# Side-chain chemistry of a nanobody against dihydrofolate reductase

Target, dihydrofolate reductase: MSTEQRGKDARIGLIWAQTQQGGVIGRDGSMPWHVPEDMKHFAATTTGHPVVMGRRTWDSIPERFRPFSGRTNIVVTRQPGWEASGAVVVHSLEEGLRVAQESEGAERVWVIGGGELFEQALPLADVAMVTILDLDVDGDTFAPDLGADWQLGSVLPDDGGWLTSSTGVPYRIVEFRRN

Starting nanobody (VHH): EVQLVESGGGLVQPGGSLRLSCAASGFTVSSHIMSWVRQAPGKGLEWIGRITPGGSTAYNPSLKSLVTISRDNSKNTLYLQMNSLRAEDTATYYCARRGLFIIDLATRSPRFYGYWGQGTTVTVSS

Predicted structure:
């Protein structure tokens, strides 16, 4: 890794939910499922830390839930003049990570979507928290391919099985780590 | 039945260029995430890149400047353009249709399981 990484101390993590079939993470600007247990996992993982997201991901959050409480919300968009109440607006991932480093809880920064932002952040991240849903649905936004330098950390449940959400969706929560 | 047939491999000199083809049958290539993967002799699989139904591409960062993925929907064919080839690019190249995301507990590696071709071999040698 280049020493030109300007001395940042933040550890960058990715967090998303995807289908097992095809790795769908979104369709038409939203998640095409409802899994309350994944939302609880997301909140437990990210609260107290900055979150970095693209504009479409911000727009996908119901207004009553945004900005996410207890987290500095950072939105990356190329649109000049775009604003969002309760968010810090930036125009590149690099700029967003700089803002995140100045925020409370910056020892960990979570990139939370969408697909293009995950692709940009993947080379920088040391952890990915991935919820895998046993669903086969159509989508237009997809999970990145984790490279050979990513390895399994932990899996919930640890017996190789599935949890079942209150909405009937089988799921598992997987931690991947990168050297 | 779903089939993927790679072609266009062969012997090429260092610094050269090559375009590989992947002819698909039994499904529409533009309806799936399609990937290129390679395996050098004695090495593990290395992901090259993918194209989505919408045409968006992503590449392995170490290869990004050397490769381009495209498709011709009228021929139901996926392409991999490779430039500035080096001896370390010697490998068998596969195209794949993305399928199930599988966690291989034995290797502790994540991957998408899917349909794969039998591959085409590229040898970069002077």
């Amino acid at each position: 890794m280049s020493t030109e990484q300007r001395g940042k101390d933040a550890r960058i993590g990715l967090i998303w939910a995807q289908t097992q079939q095809g790795g769908v993470i979104g369709r038409d600007g939203s998640m095409p499922w409802h899994v309350p247990e994944d939302m609880k996992h997301f909140a437990a993982t990210t609260t107290g830390h900055p979150v970095v997201m693209g504009r479409r991901t911000w727009d996908s959050i119901p207004e009553r839930f945004r900005p996410f409480s207890g987290r500095t919300n950072i939105v990356v968009t190329r649109q000049p003049g775009w604003e969002a109440s309760g968010a810090v607006v930036v125009h590149s991932l690099e700029e967003g990570l700089r803002v995140a480093q100045e925020s409370e809880g910056a020892e960990r920064v979570w990139v939370i979507g969408g697909g293009e932002l995950f692709e940009q952040a993947l080379p920088l991240a040391d952890v990915a928290m991935v919820t895998i849903l046993d669903l086969d649905v159509d989508g237009d936004t997809f999970a990145p391919d984790l490279g050979a330098d990513w390895q399994l950390g932990s899996v919930l449940p640890d017996d190789g099985g599935w949890l079942t959400s209150s909405t009937g969706v089988p799921y598992r929560i997987v931690e991947f780590r990168r050297n | 039945e779903v089939q993927l047939v790679e072609s266009g491999g062969g012997l090429v000199q260092p610094g050269g260029s090559l375009r590989l083809s992947c002819a698909a049958s039994g499904f529409t290539v533009s309806s799936h995430i399609m990937s290129w993967v390679r395996q050098a002799p004695g090495k593990g699989l290395e992901w090259i890149g993918r194209i989505t139904p919408g045409g968006s591409t992503a590449y392995n960062p170490s290869l990004k400047s050397l490769v381009t993925i495209s498709r011709d929907n009228s021929k139901n064919t996926l392409y991999l353009q490779m430039n500035s080839l080096r001896a370390e690019d010697t490998a068998t190249y596969y195209c794949a249709r993305r399928g199930l995301f599988i966690i291989d507990l034995a290797t502790r590696s994540p991957r998408f399981y899917g349909y794969w071709g039998q591959g085409t071999t590229v040898t970069v040698s002077s």

The site included the target's Q20–G23 segment, a neighboring stretch from F142 to L146, the helix residue E119, and a nonpolar strand surface formed by I132, L152, V174 and F176. Numbering is sequential along each chain, without an antibody numbering scheme.

All structures here were modelled, and every outcome is a prediction drawn from them, not a measurement. Each variant was built on, and compared with, the best design up to that point, called the reference.

## CDR1 and the middle of CDR3

The first substitution, I33V, shortened a CDR1 side chain that rested against target F142. Computed binding went up sharply, and this variant became the reference. V33 still touched F142, so the contacts alone did not explain the gain. Valine may have fitted a tight space more comfortably.

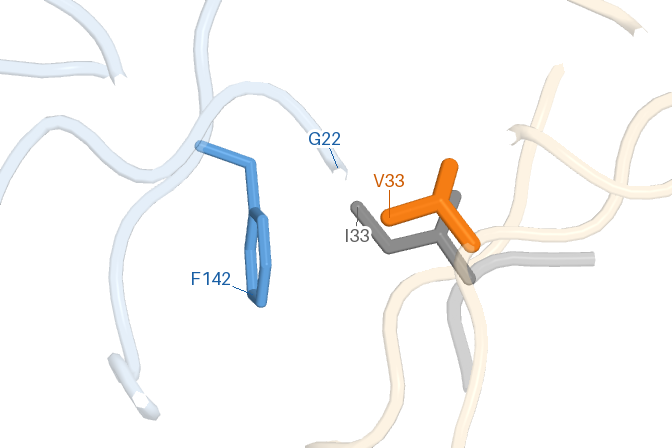
I33V beside target G22 and F142, with the old side chain in gray, the new one in orange and target residues in blue. Only one of the repeated predictions is pictured each time, with dashes for its possible hydrogen bonds; the text follows the consensus of the predictions, so the two can differ.

Next, L100R and I103V were made together in CDR3. L100 had lain against target Q20 and Q21, and I103 against target L152 and V174. The pair ranked higher and was carried forward. R100 formed a hydrogen bond to Q20, while V103 kept the same nonpolar partners. A polar side chain may have suited the glutamines, but neither substitution was tested alone.

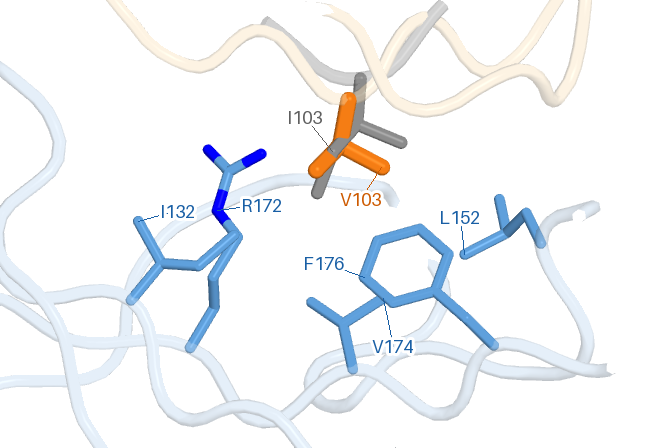
I103V among target I132, L152, R172, V174 and F176.

A106E put an acid at a CDR3 position with no consistent target contact. Computed binding stayed about level, and the reference kept alanine. The glutamate found no lasting partner either, probably because it faced solvent.

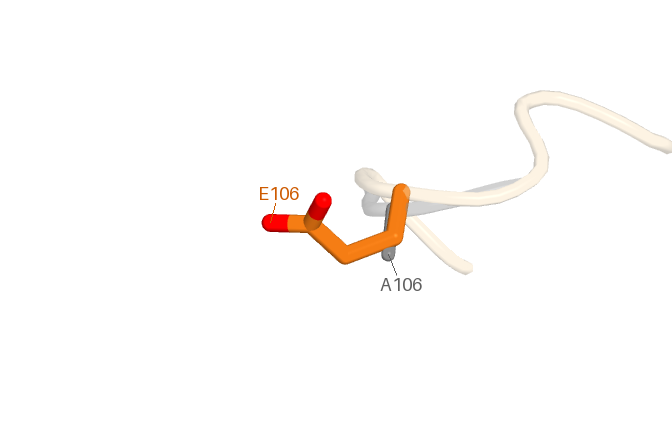
A106E, with no target residue near enough to draw.

F101H changed a CDR3 ring that touched target Q20, I132 and F176, at a position whose backbone hydrogen-bonded to Q20. This variant ranked lower. Histidine preserved the backbone bonds and the I132 and F176 contacts, but no longer packed against Q20. Elsewhere, binder V103 and L105 reached target R172 and D159, respectively, and binder F112 left target G22. A smaller, more polar ring probably suited this largely nonpolar patch less well.

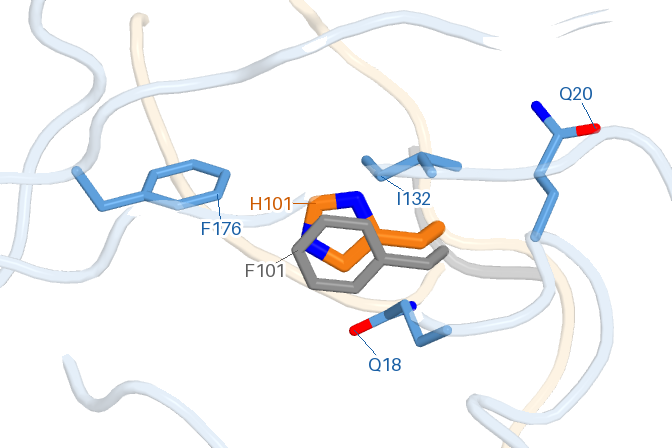
F101H with target Q18, Q20, I132 and F176.

## Around target F142 and G22

In CDR2, P53Q replaced a proline that leaned on target F142. Computed binding fell steeply. The variant could not be placed reliably on the target, so its contacts were unknown. Proline rings often stack well on aromatic ones and also stiffen loops, and a flexible glutamine may have lost both benefits.

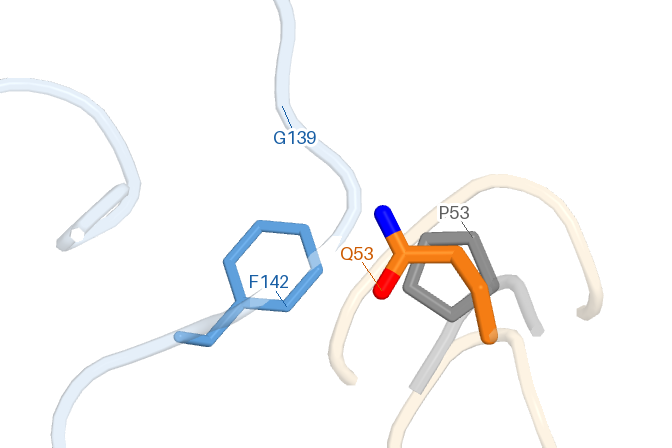
P53Q near target G139 and F142.

V33I restored the starting isoleucine where binder V33 met target F142. It ranked lower, so valine stayed. Isoleucine again touched F142, suggesting that the preference was a matter of fit and had persisted through the CDR3 substitutions.

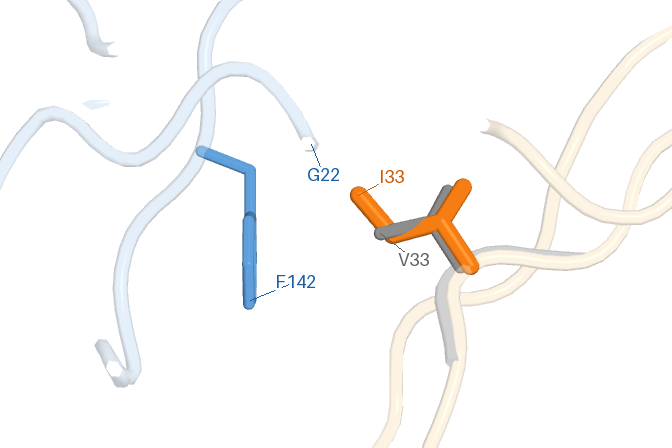
V33I next to target G22 and F142.

G99P altered a CDR3 glycine whose backbone hydrogen-bonded to that of target G22. The result ranked far below the reference, and no dependable binding arrangement emerged. Proline lacks an amide hydrogen and restricts backbone angles, either of which could have disrupted the pairing.

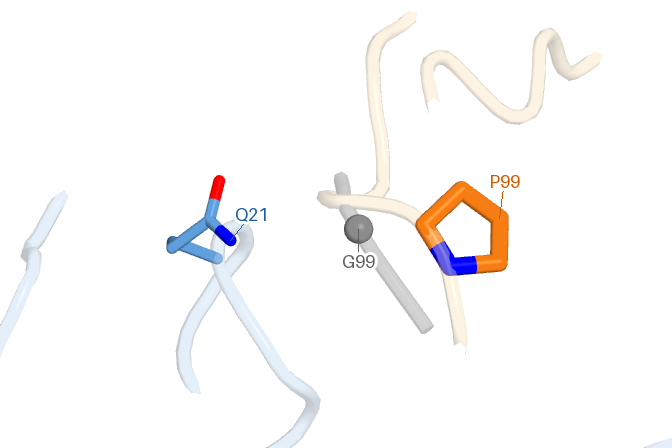
G99P near target Q21, with the variant laid onto the reference's pose.

One residue earlier, R98H replaced an arginine that formed a salt bridge with target D145, hydrogen-bonded to the backbones of target G22 and A143, and lay against G22. Computed binding dropped by a wide margin, leaving the position on the target uncertain. Histidine, being shorter and mostly uncharged, probably could not bridge these two target segments.

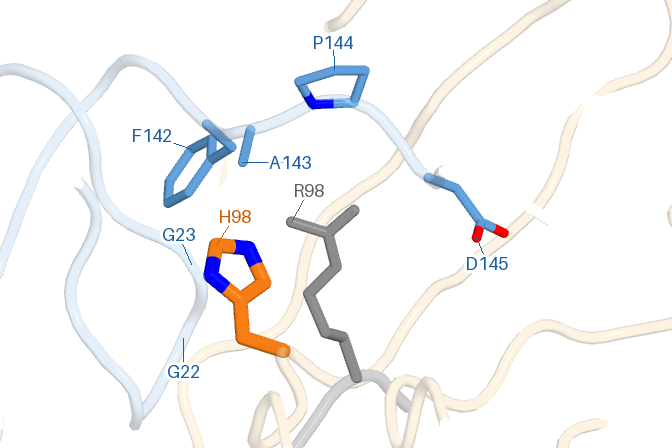
R98H with target G22, G23 and F142 through D145.

V33L offered target F142 a leucine in place of the valine that touched it. This variant ranked far lower. L33 still met F142, but binder A58 lost contact with target E119. Leucine's extra bulk and different branching may have nudged the nearby interface apart, consistent with the smaller valine also outranking isoleucine.

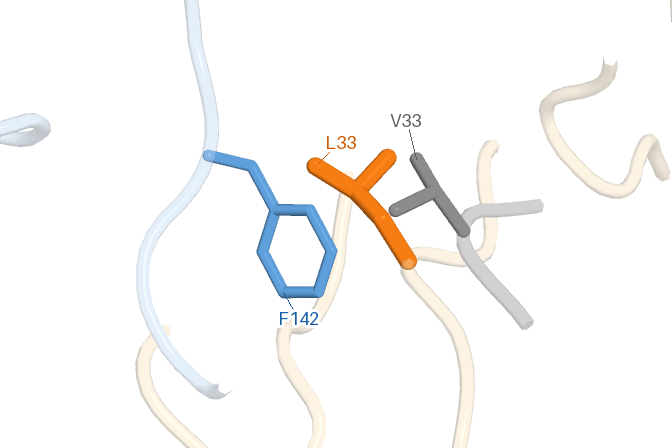
V33L beside target F142.

G99L added a bulky side chain to the binder glycine paired with target G22. Computed binding went down heavily. The backbone bond to G22 survived, but binder R100 lost its hydrogen bond to target Q20, and binder F101 lost both its packing and part of its backbone bonding to Q20. Making room for leucine probably displaced the residues that followed it.

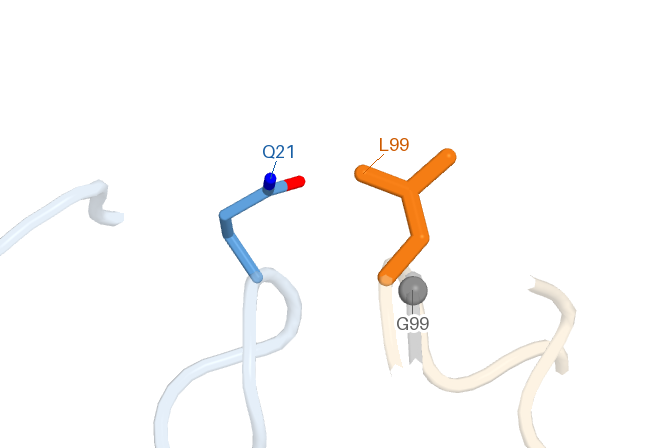
G99L beside target Q21.

Another variant combined G99S with F112N. In the reference, G99 bonded to the backbone of target G22, and F112 covered target G22 and G23. The combination ranked far lower and gave no trustworthy model of the complex. The other position 99 variants made serine a plausible cause, although losing the aromatic ring could also have mattered.

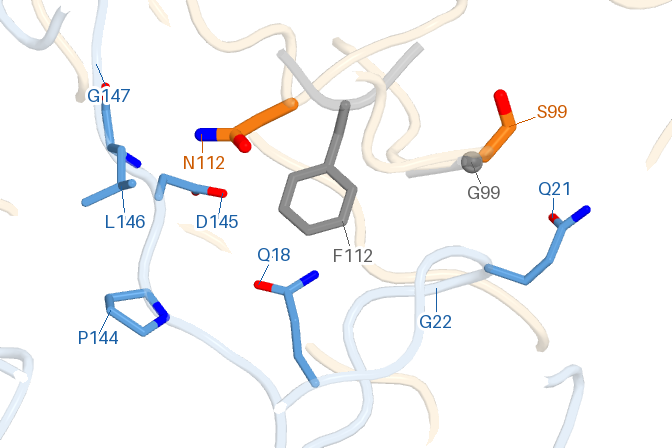
G99S and F112N, with target residues including Q21, G22, D145 and L146.

P53F and R100S together replaced the proline on target F142 and the arginine hydrogen-bonded to target Q20. A large fall in computed binding followed, with no clear placement of the nanobody. Losing proline may have been enough, as with P53Q, but the serine's contribution could not be separated.

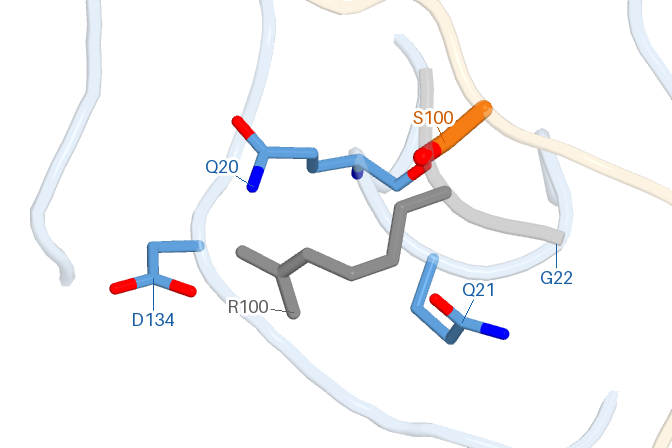
R100S near target Q20, Q21, G22 and D134.

## The F176 surface, the glutamine loop and E119

P110V exchanged a CDR3 proline that contacted target L146, W150 and F176. Computed binding went up, making this the new reference. V110 touched target L152 and F176, binder S35 and W47 gained hydrogen bonds to target D145, and binder F101 reached target Q18. Meanwhile, binder R108 lost its backbone-to-backbone bond with L152, and binder F112 left target G22 and G23. Such scattered changes suggested that removing proline's constraint let the interface resettle.

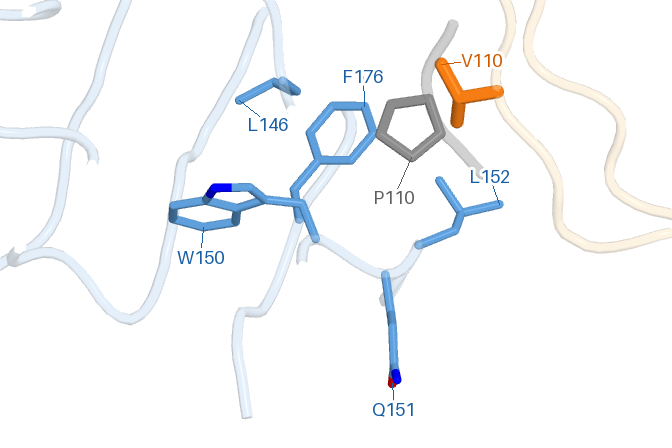
P110V among target L146, W150, Q151, L152 and F176.

R100P removed the binder arginine that hydrogen-bonded to target Q20. The ranking was essentially unchanged, and arginine was retained. Proline rested against target Q21 instead. The hydrogen bond therefore seemed replaceable, a further reason not to credit L100R alone for the earlier paired gain.

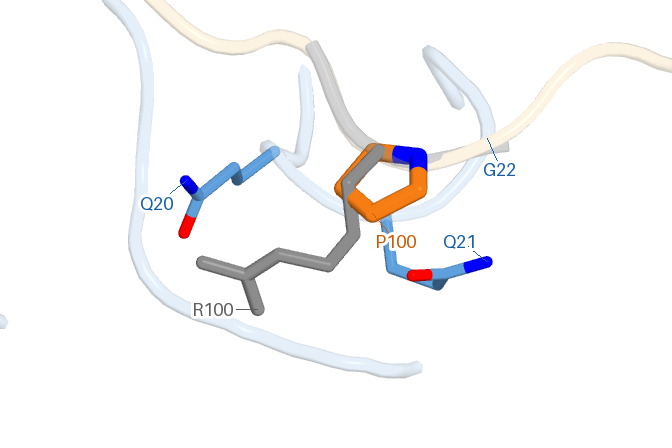
R100P with target Q20, Q21 and G22.

R50A was paired with F101Q. R50 in CDR2 had formed a salt bridge with target E119, while F101 had touched target Q18 and Q20 and bonded to Q20 through its backbone. This variant ranked far lower, and its modelled placement was too uncertain to give contacts. Loss of the charge pair, the aromatic ring or both could have been responsible.

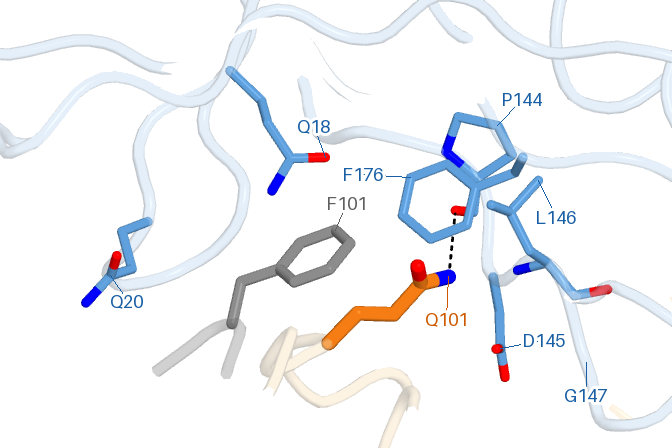
F101Q, with target residues including Q18, Q20, L146 and F176.

## The interface as a whole

The best design carried I33V, L100R, I103V and P110V. It ranked far above the start and had a confidently predicted interface.

Final nanobody: EVQLVESGGGLVQPGGSLRLSCAASGFTVSSHVMSWVRQAPGKGLEWIGRITPGGSTAYNPSLKSLVTISRDNSKNTLYLQMNSLRAEDTATYYCARRGRFIVDLATRSVRFYGYWGQGTTVTVSS

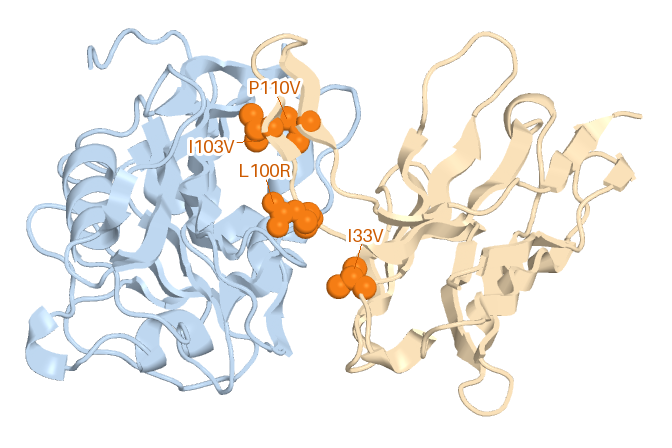
The final complex, with the target in pale blue, the binder in pale orange and side chains that differ from the start as orange spheres.

Against target F142, the predictions favored compact nonpolar binder residues: valine at 33 and proline at 53. Along target Q20–G22, they favored arginine at 98, which also reached target D145, glycine at 99 for close backbone pairing, and phenylalanine at 101. On the target L152 and F176 surface, valine outranked proline at 110.

The evidence for binder V103, F112 and the R50 salt bridge to target E119 was weaker, since those positions changed only in paired substitutions. Position 100 accepted arginine or proline about equally, and position 106 accepted alanine or glutamate.

For predicted binding, the things to avoid were extra bulk at 33, replacing the proline at 53 or the glycine at 99, a shorter and mostly neutral residue at 98, and a more polar side chain at 101.